A lone tryptophan, with a phenylalanine one helical turn away, marked the patch of the bacterial transcriptional repressor SdpR on which this nanobody sat. Every structure and outcome here was computed, so the verdicts reflect predicted interfaces and not affinities measured at the bench.

The target sequence was: MNEVFKALSDPTRRRILQLLGRGELTAGELSTHFDMSKPSMSHHFSVLKEADLVSSRREGQQIYYALNTTVLQDVMSRIWDLFGGPSEKGGGT

The starting nanobody was: EVQLVESGGGVVQPGGSLRLSCAASGFPIDEVIMYWYRQAAGIERELIAAIMFLGIIQYVDSVKGRFTISRDNSENTMYLQMNSLRAEDTGLYYCATADILADGRFKAYWGQGTLVTVSS

The two are predicted to dock like this:
């Protein structure tokens, strides 16, 4: 779980997930939305894939990325539970 | 720096409606998780609704169908439309956000709250 939250801690990776919310995209298509090098983009894809937040498939010379919706739903449920339970005794600070 | 400012609270009769606003500064609201909480006198704050950075919306059962969370990214503002208000909805309403730190931990930021009173 900590590794998934670390993967989500980067604004670029959150933006990649937002773009994939509309459907599957190639590595190239995703990269057009960012001003960074191919190695930097590949790093972000790798981190997301290692956290199981995205899946990939090869079709010809293209790599397609898609959201792993089951994992994402589980992560969102866990985040809700972290913030939705009763506050700890002793009040907020 | 992060700031959250709630507004729109007031006094309404049961069955009435209010629309709360949460104006955010220091970050884009569509890149983070945004929450609404409420706190009745003498009890702990209660999470009532959240809008996630992917646009996924969740509510607690007690407000489903009556409250609607939304956001306007151009105004960097989150809203809570509260309909069919009941006496038990009386309380101080807070907006909140969480920053996910590089080590995967969360840090929460809170507004000061806006008071909603439902009384006949």

Residues were numbered sequentially along each chain, without an antibody scheme. The nanobody's CDR2 and framework covered the target's Met76 and Trp80, CDR1 and CDR3 met at Phe83, and CDR3 reached across to Phe5, Leu8 and Ser9. Each mutant altered the nanobody and was compared with the template, the best design up to that point.

We began with Asp30 to His, and the modelled interface held level. The backbone of this CDR1 aspartate had hydrogen-bonded to the target's Gln18, whereas histidine only grazed it. That bond apparently mattered little, and the template kept Asp30.

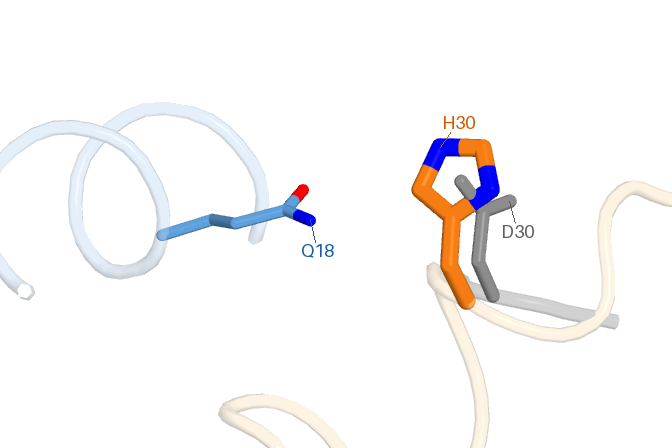
Asp30 to His beside the target's Gln18, with the old side chain gray, the new one orange and target residues blue. Only one of the repeated predictions is pictured each time, with dashes for its possible hydrogen bonds; a bond that most other predictions lack is treated as absent in the text.

With Ile33 to Leu, Ala50 to Leu and Ala108 to Lys, the modelled interface improved. Leu33 kept the target's Ile79 and added Phe83, while Leu50 kept Trp80 and added Met76. Lys108, where alanine had made no lasting contact, lay against Phe83 and formed a salt bridge with Glu88. No single mutation could take the credit, and all three entered the template.

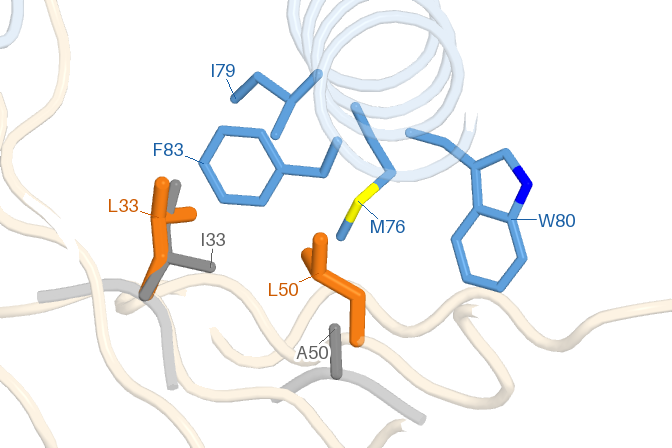
Ala50 to Leu and Ile33 to Leu among the target's Met76, Ile79, Trp80 and Phe83.

Next came Phe106 to Tyr and Lys108 to Ala, and the modelled interface deteriorated sharply. Tyrosine gave up the target's Phe5 and Ile79, touching Leu82 and Phe83, while alanine lost the lysine's packing and salt bridge. A hydroxyl may have suited this greasy patch poorly, though the two effects were entangled.

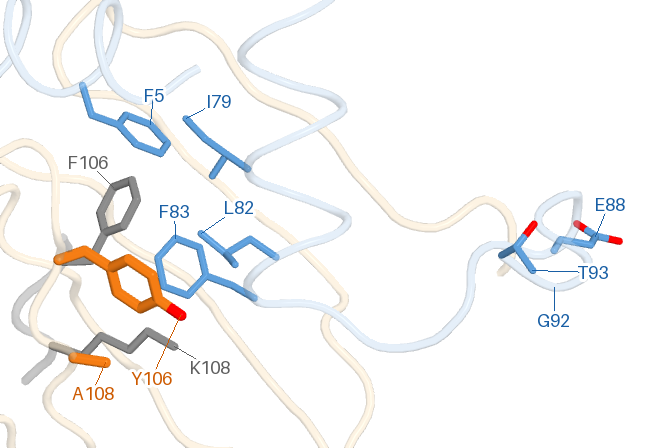
Phe106 to Tyr and Lys108 to Ala near the target's Phe5, Ile79, Leu82, Phe83 and Glu88.

Met52 to Thr, paired with Asp99 to Glu, improved the modelled interface. Threonine rested on the target's Met76 as methionine had, Glu99 lost the aspartate's salt bridge to Arg14, and the nanobody's Leu33 and Phe53 shed some packing. The contacts did not explain the gain, but both mutations were carried forward.

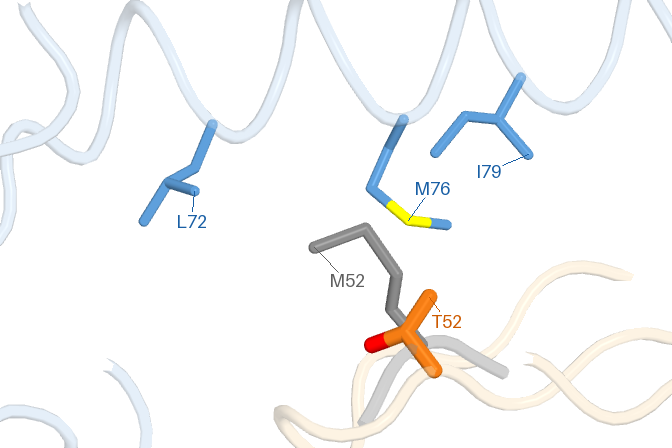
Met52 to Thr with the target's Leu72, Met76 and Ile79.

Phe53 to Gln made the modelled interface deteriorate severely. This CDR2 ring had lain against the target's Arg14 and Leu17, with its backbone bonded to Gln18. The mutant could not be placed reliably, suggesting that a polar amide was no substitute for a broad nonpolar face.

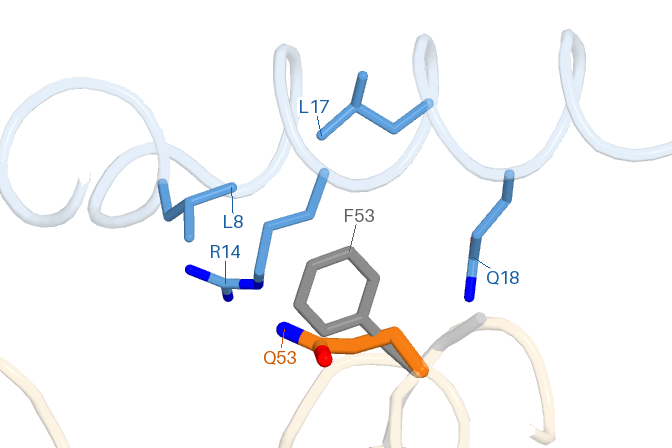
Phe53 to Gln, laid onto the template's pose, with the target's Leu8, Arg14, Leu17 and Gln18.

Tyr35 to His with Leu50 to Pro also brought a large deterioration. Position 35 still touched the target's Phe83 and position 50 still touched Trp80, so the contacts offered little explanation. Proline might have strained the strand, or histidine might have been too polar a partner for Phe83.

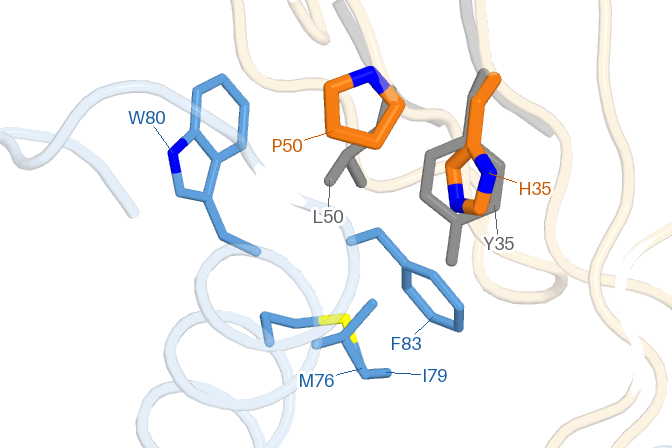
Leu50 to Pro and Tyr35 to His facing the target's Met76, Ile79, Trp80 and Phe83.

Ala102 to Asn left the modelled interface much as it was. Both residues merely brushed the target's Lys6 and Ser9, as one would expect at the rim of a site. Alanine stayed.

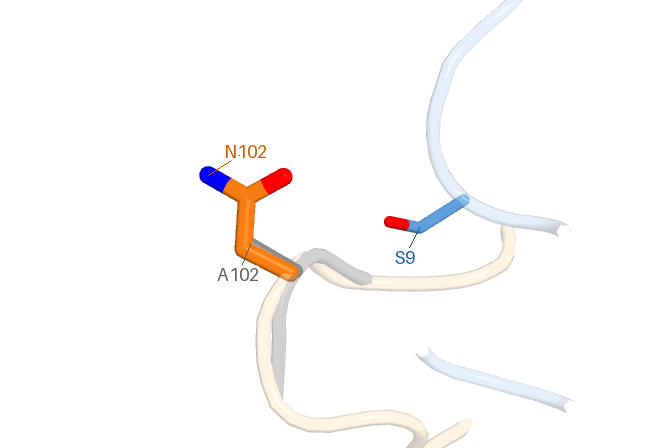
Ala102 to Asn beside the target's Ser9.

After Leu54 to Ile, Ile56 to Gln and Tyr59 to Trp, the modelled interface was again about unchanged. Position 54 retained the target's Leu17, Gln18 and Leu72, position 56 retained Met76, and position 59 still only skimmed Trp80. Preserved contacts probably accounted for the tolerance, and none of the three was adopted.

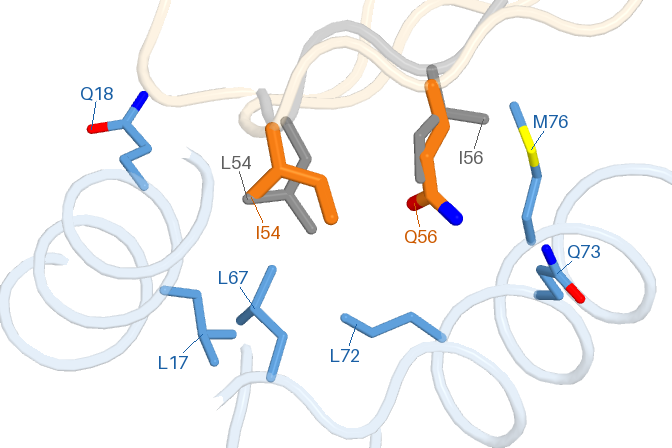
Leu54 to Ile and Ile56 to Gln near the target's Leu17, Gln18, Leu72 and Met76.

The next mutant combined Tyr35 to Phe, Ile100 to Thr and Asp103 to Met, and its modelled interface deteriorated. Phe35 stayed on the target's Phe83. Ile100, however, had spanned Phe5, Leu8 and Ser9, and threonine reached only Ser9, while position 103 lost its backbone hydrogen bond to Asn2. Those CDR3 losses seemed the likelier causes.

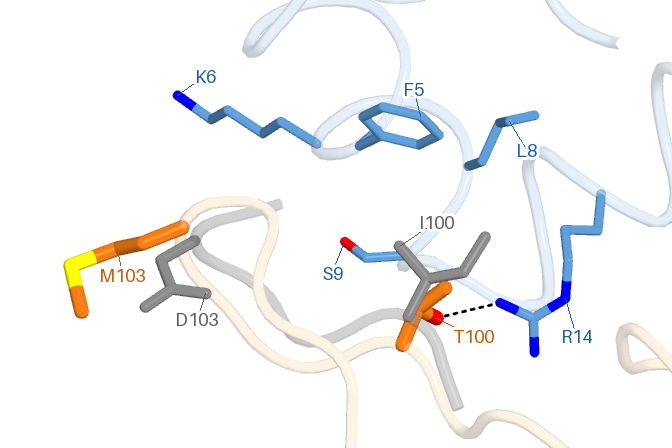
Ile100 to Thr and Asp103 to Met with the target's Phe5, Lys6, Leu8, Ser9 and Arg14.

When Gln58 to His, Ala98 to Tyr and Phe106 to Met came together, the modelled interface deteriorated greatly. Each kept its target partners: Trp80 for position 58, Phe83 for 98, and Phe5 and Phe83 for 106. The nanobody's Lys108 did slip off Phe83. Crowding by tyrosine and loss of the ring at 106 were both plausible reasons.

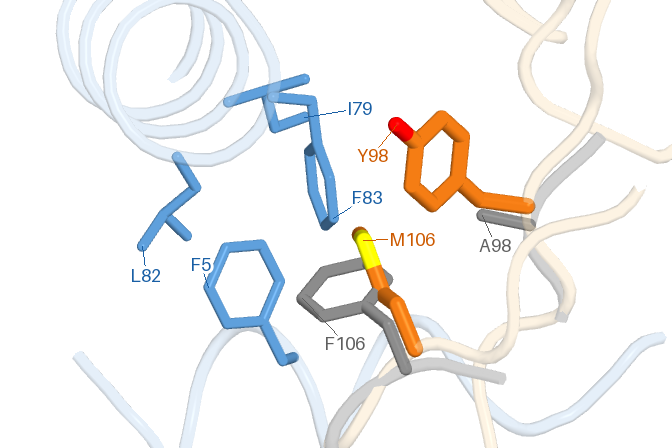
Phe106 to Met and Ala98 to Tyr among the target's Phe5, Ile79, Leu82 and Phe83.

Gln58 to Val plus Ile100 to Lys produced another steep deterioration. In the template, Gln58 had leaned on the target's Trp80 and Ile100 on Phe5, Leu8 and Ser9, but the mutant had no trustworthy placement. A charge in that largely nonpolar patch may have been costly, although valine could have contributed.

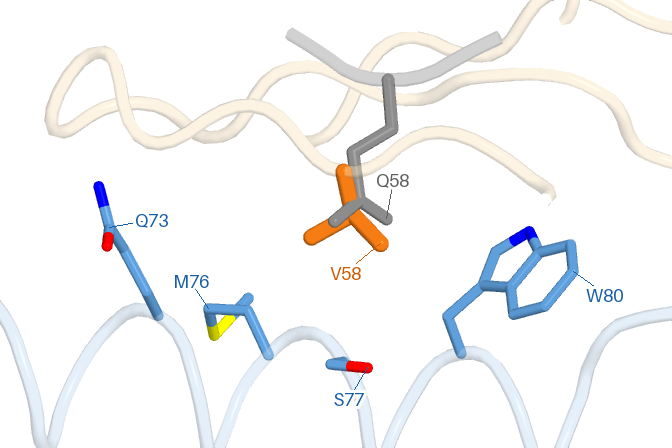
Gln58 to Val near the target's Gln73, Met76, Ser77 and Trp80.

With Gly104 to Pro and Phe106 to Arg, the modelled interface deteriorated heavily. Glycine had hovered by the target's Asn2, Phe5 and Lys6, and Phe106 had bridged Phe5 and Phe83. The mutant's position was uncertain, perhaps because proline constrained the loop or arginine put a charge between aromatic rings.

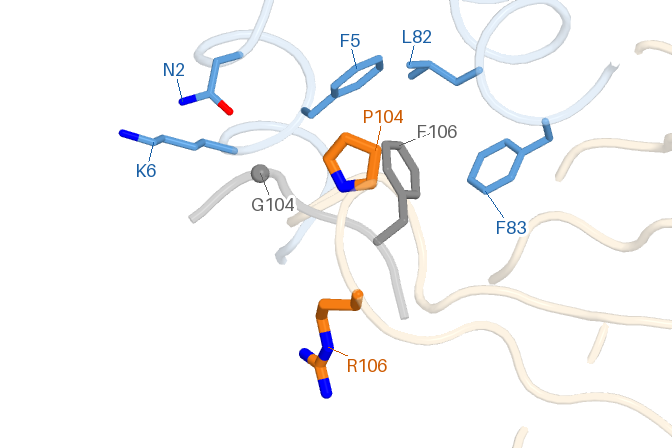
Gly104 to Pro and Phe106 to Arg, laid onto the template's pose, with the target's Asn2, Phe5, Lys6, Leu82 and Phe83.

Asp30 to Ser and Asp103 to Leu together caused a major deterioration. Ser30 preserved the backbone bond to the target's Gln18, but Leu103 lost the one to Asn2. Since position 30 had tolerated histidine, and methionine at 103 had also accompanied a decline, suspicion fell on the loss of Asp103.

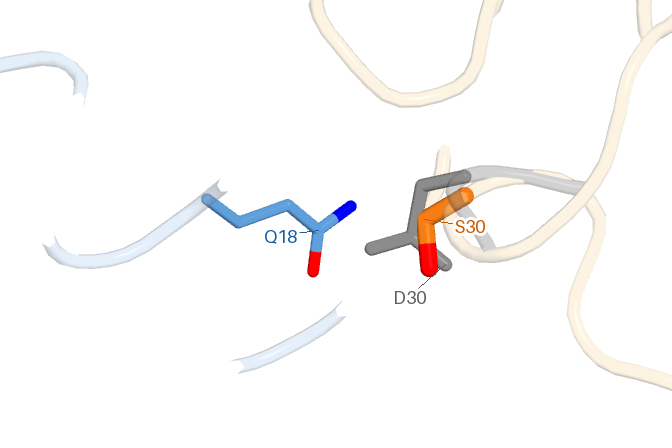
Asp30 to Ser beside the target's Gln18.

Leu50 to Ala, a return to the starting residue, improved the modelled interface. Alanine still met the target's Trp80, and the nanobody's Phe106 regained Ile79 while its Val60 left Trp80. A smaller side chain may have let the surfaces settle better, which suggested that leucine had earlier been carried by its companions. This mutant became the template.

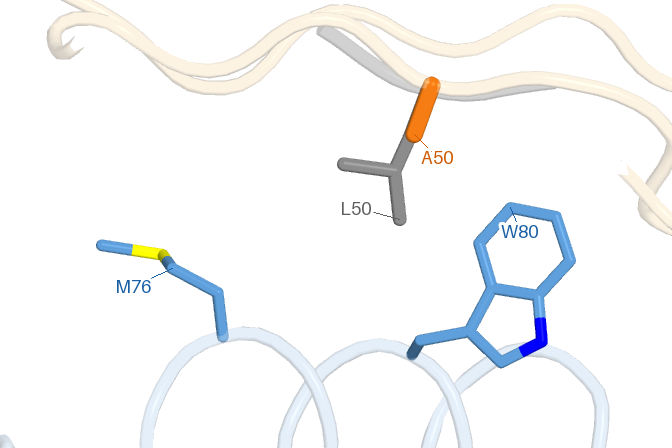
Leu50 to Ala facing the target's Met76 and Trp80.

Lys108 to Val made no appreciable difference to the modelled interface. Valine kept the contact with the target's Phe83 and gave up the salt bridge to Glu88, so the charge pair appeared dispensable. The template retained lysine.

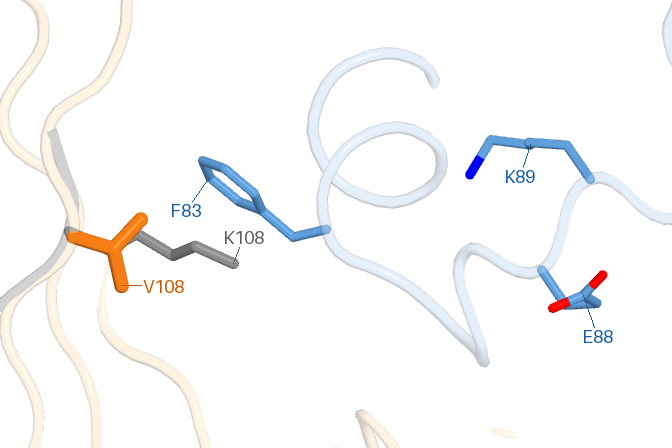
Lys108 to Val with the target's Phe83, Glu88 and Lys89.

On changing Thr52 to Trp, we saw the modelled interface deteriorate sharply. Tryptophan reached beyond the target's Met76 to Leu8, Leu72 and Val75, but the nanobody's Phe53 lost its own contact with Met76. The bulky ring probably disturbed its neighbour's fit.

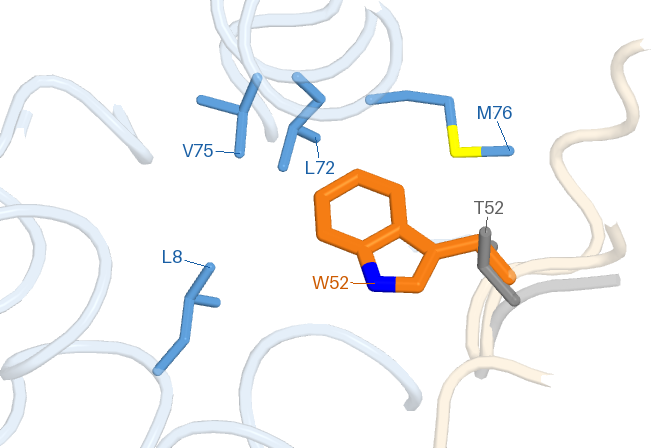
Thr52 to Trp among the target's Leu8, Leu72, Val75 and Met76.

With Thr52 to Ala, the modelled interface deteriorated too, though less. Alanine still touched the target's Met76, yet Phe53 again came away from it. A methyl group may have been too little to support the loop.

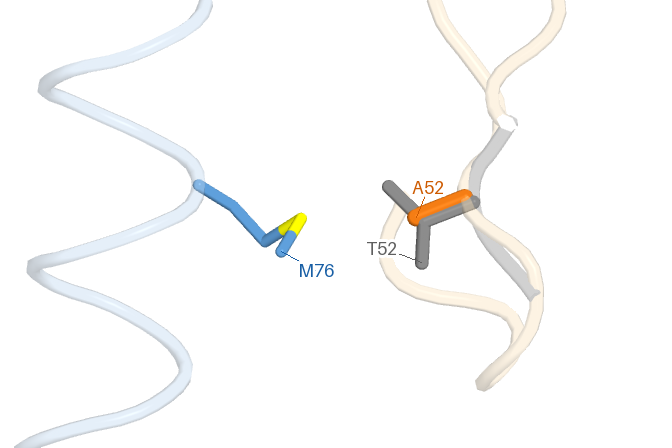
Thr52 to Ala beside the target's Met76.

Thr52 to Val likewise made the modelled interface deteriorate. Valine stayed on the target's Met76 and nearby nanobody residues even gained contacts, so lost packing was no explanation. Because valine nearly matches threonine in shape, the hydroxyl seemed to matter, although no hydrogen bond from it to the target appeared.

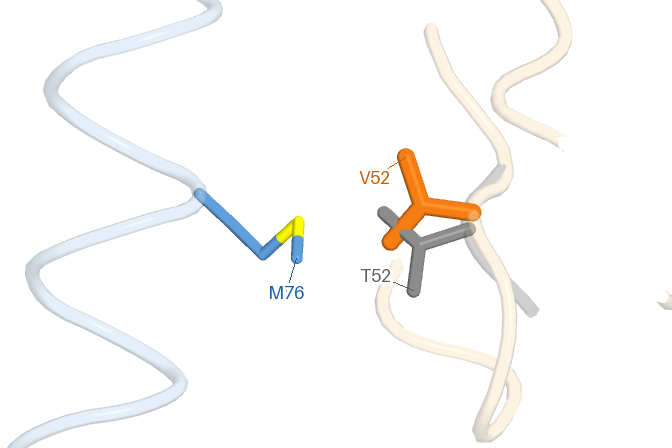
Thr52 to Val beside the target's Met76.

The best design overall was therefore the template left by Leu50 to Ala. It differed from the start by Ile33 to Leu, Met52 to Thr, Asp99 to Glu and Ala108 to Lys, and its modelled interface was greatly improved and confidently predicted.

Its sequence was: EVQLVESGGGVVQPGGSLRLSCAASGFPIDEVLMYWYRQAAGIERELIAAITFLGIIQYVDSVKGRFTISRDNSENTMYLQMNSLRAEDTGLYYCATAEILADGRFKKYWGQGTLVTVSS

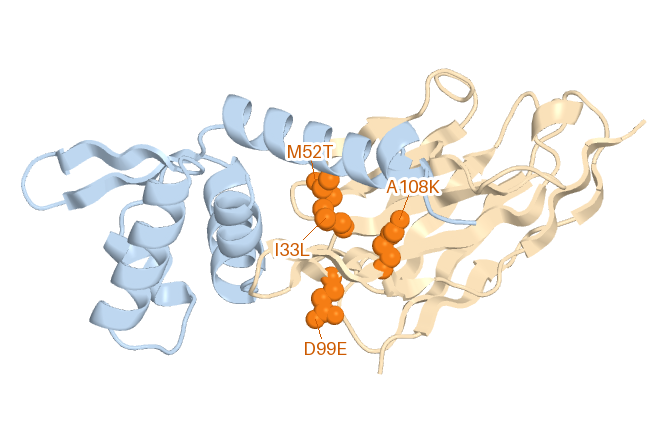
The whole final complex, with the target pale blue, the nanobody pale orange and side chains that differ from the start as orange spheres.

So what did SdpR want from a binder? The predictions favored nonpolar cover for its helices. That meant an aromatic Phe53 against the target's Arg14 and Met76 and, judging from combined mutations, Ile100 over Phe5 and Leu8 and Phe106 between Phe5 and Phe83. The nanobody's Tyr35, Ala98 and a lysine or valine at 108 completed the surround of Phe83, with Leu33 on Ile79. The predictions also favored a small alanine at 50 against Trp80, threonine at 52 against Met76, and probably Asp103, with its backbone bond to Asn2.

Positions 30, 54, 56, 59 and 102 each accepted a substitution. The things to avoid, as modelled, were bulk at 50 or 52, loss of the hydroxyl at 52 and loss of the ring at 53. Less certainly, because they came only in combination, the predictions also disfavored polar or charged side chains at 100 and 106, a large residue at 98, and proline at 50 or 104.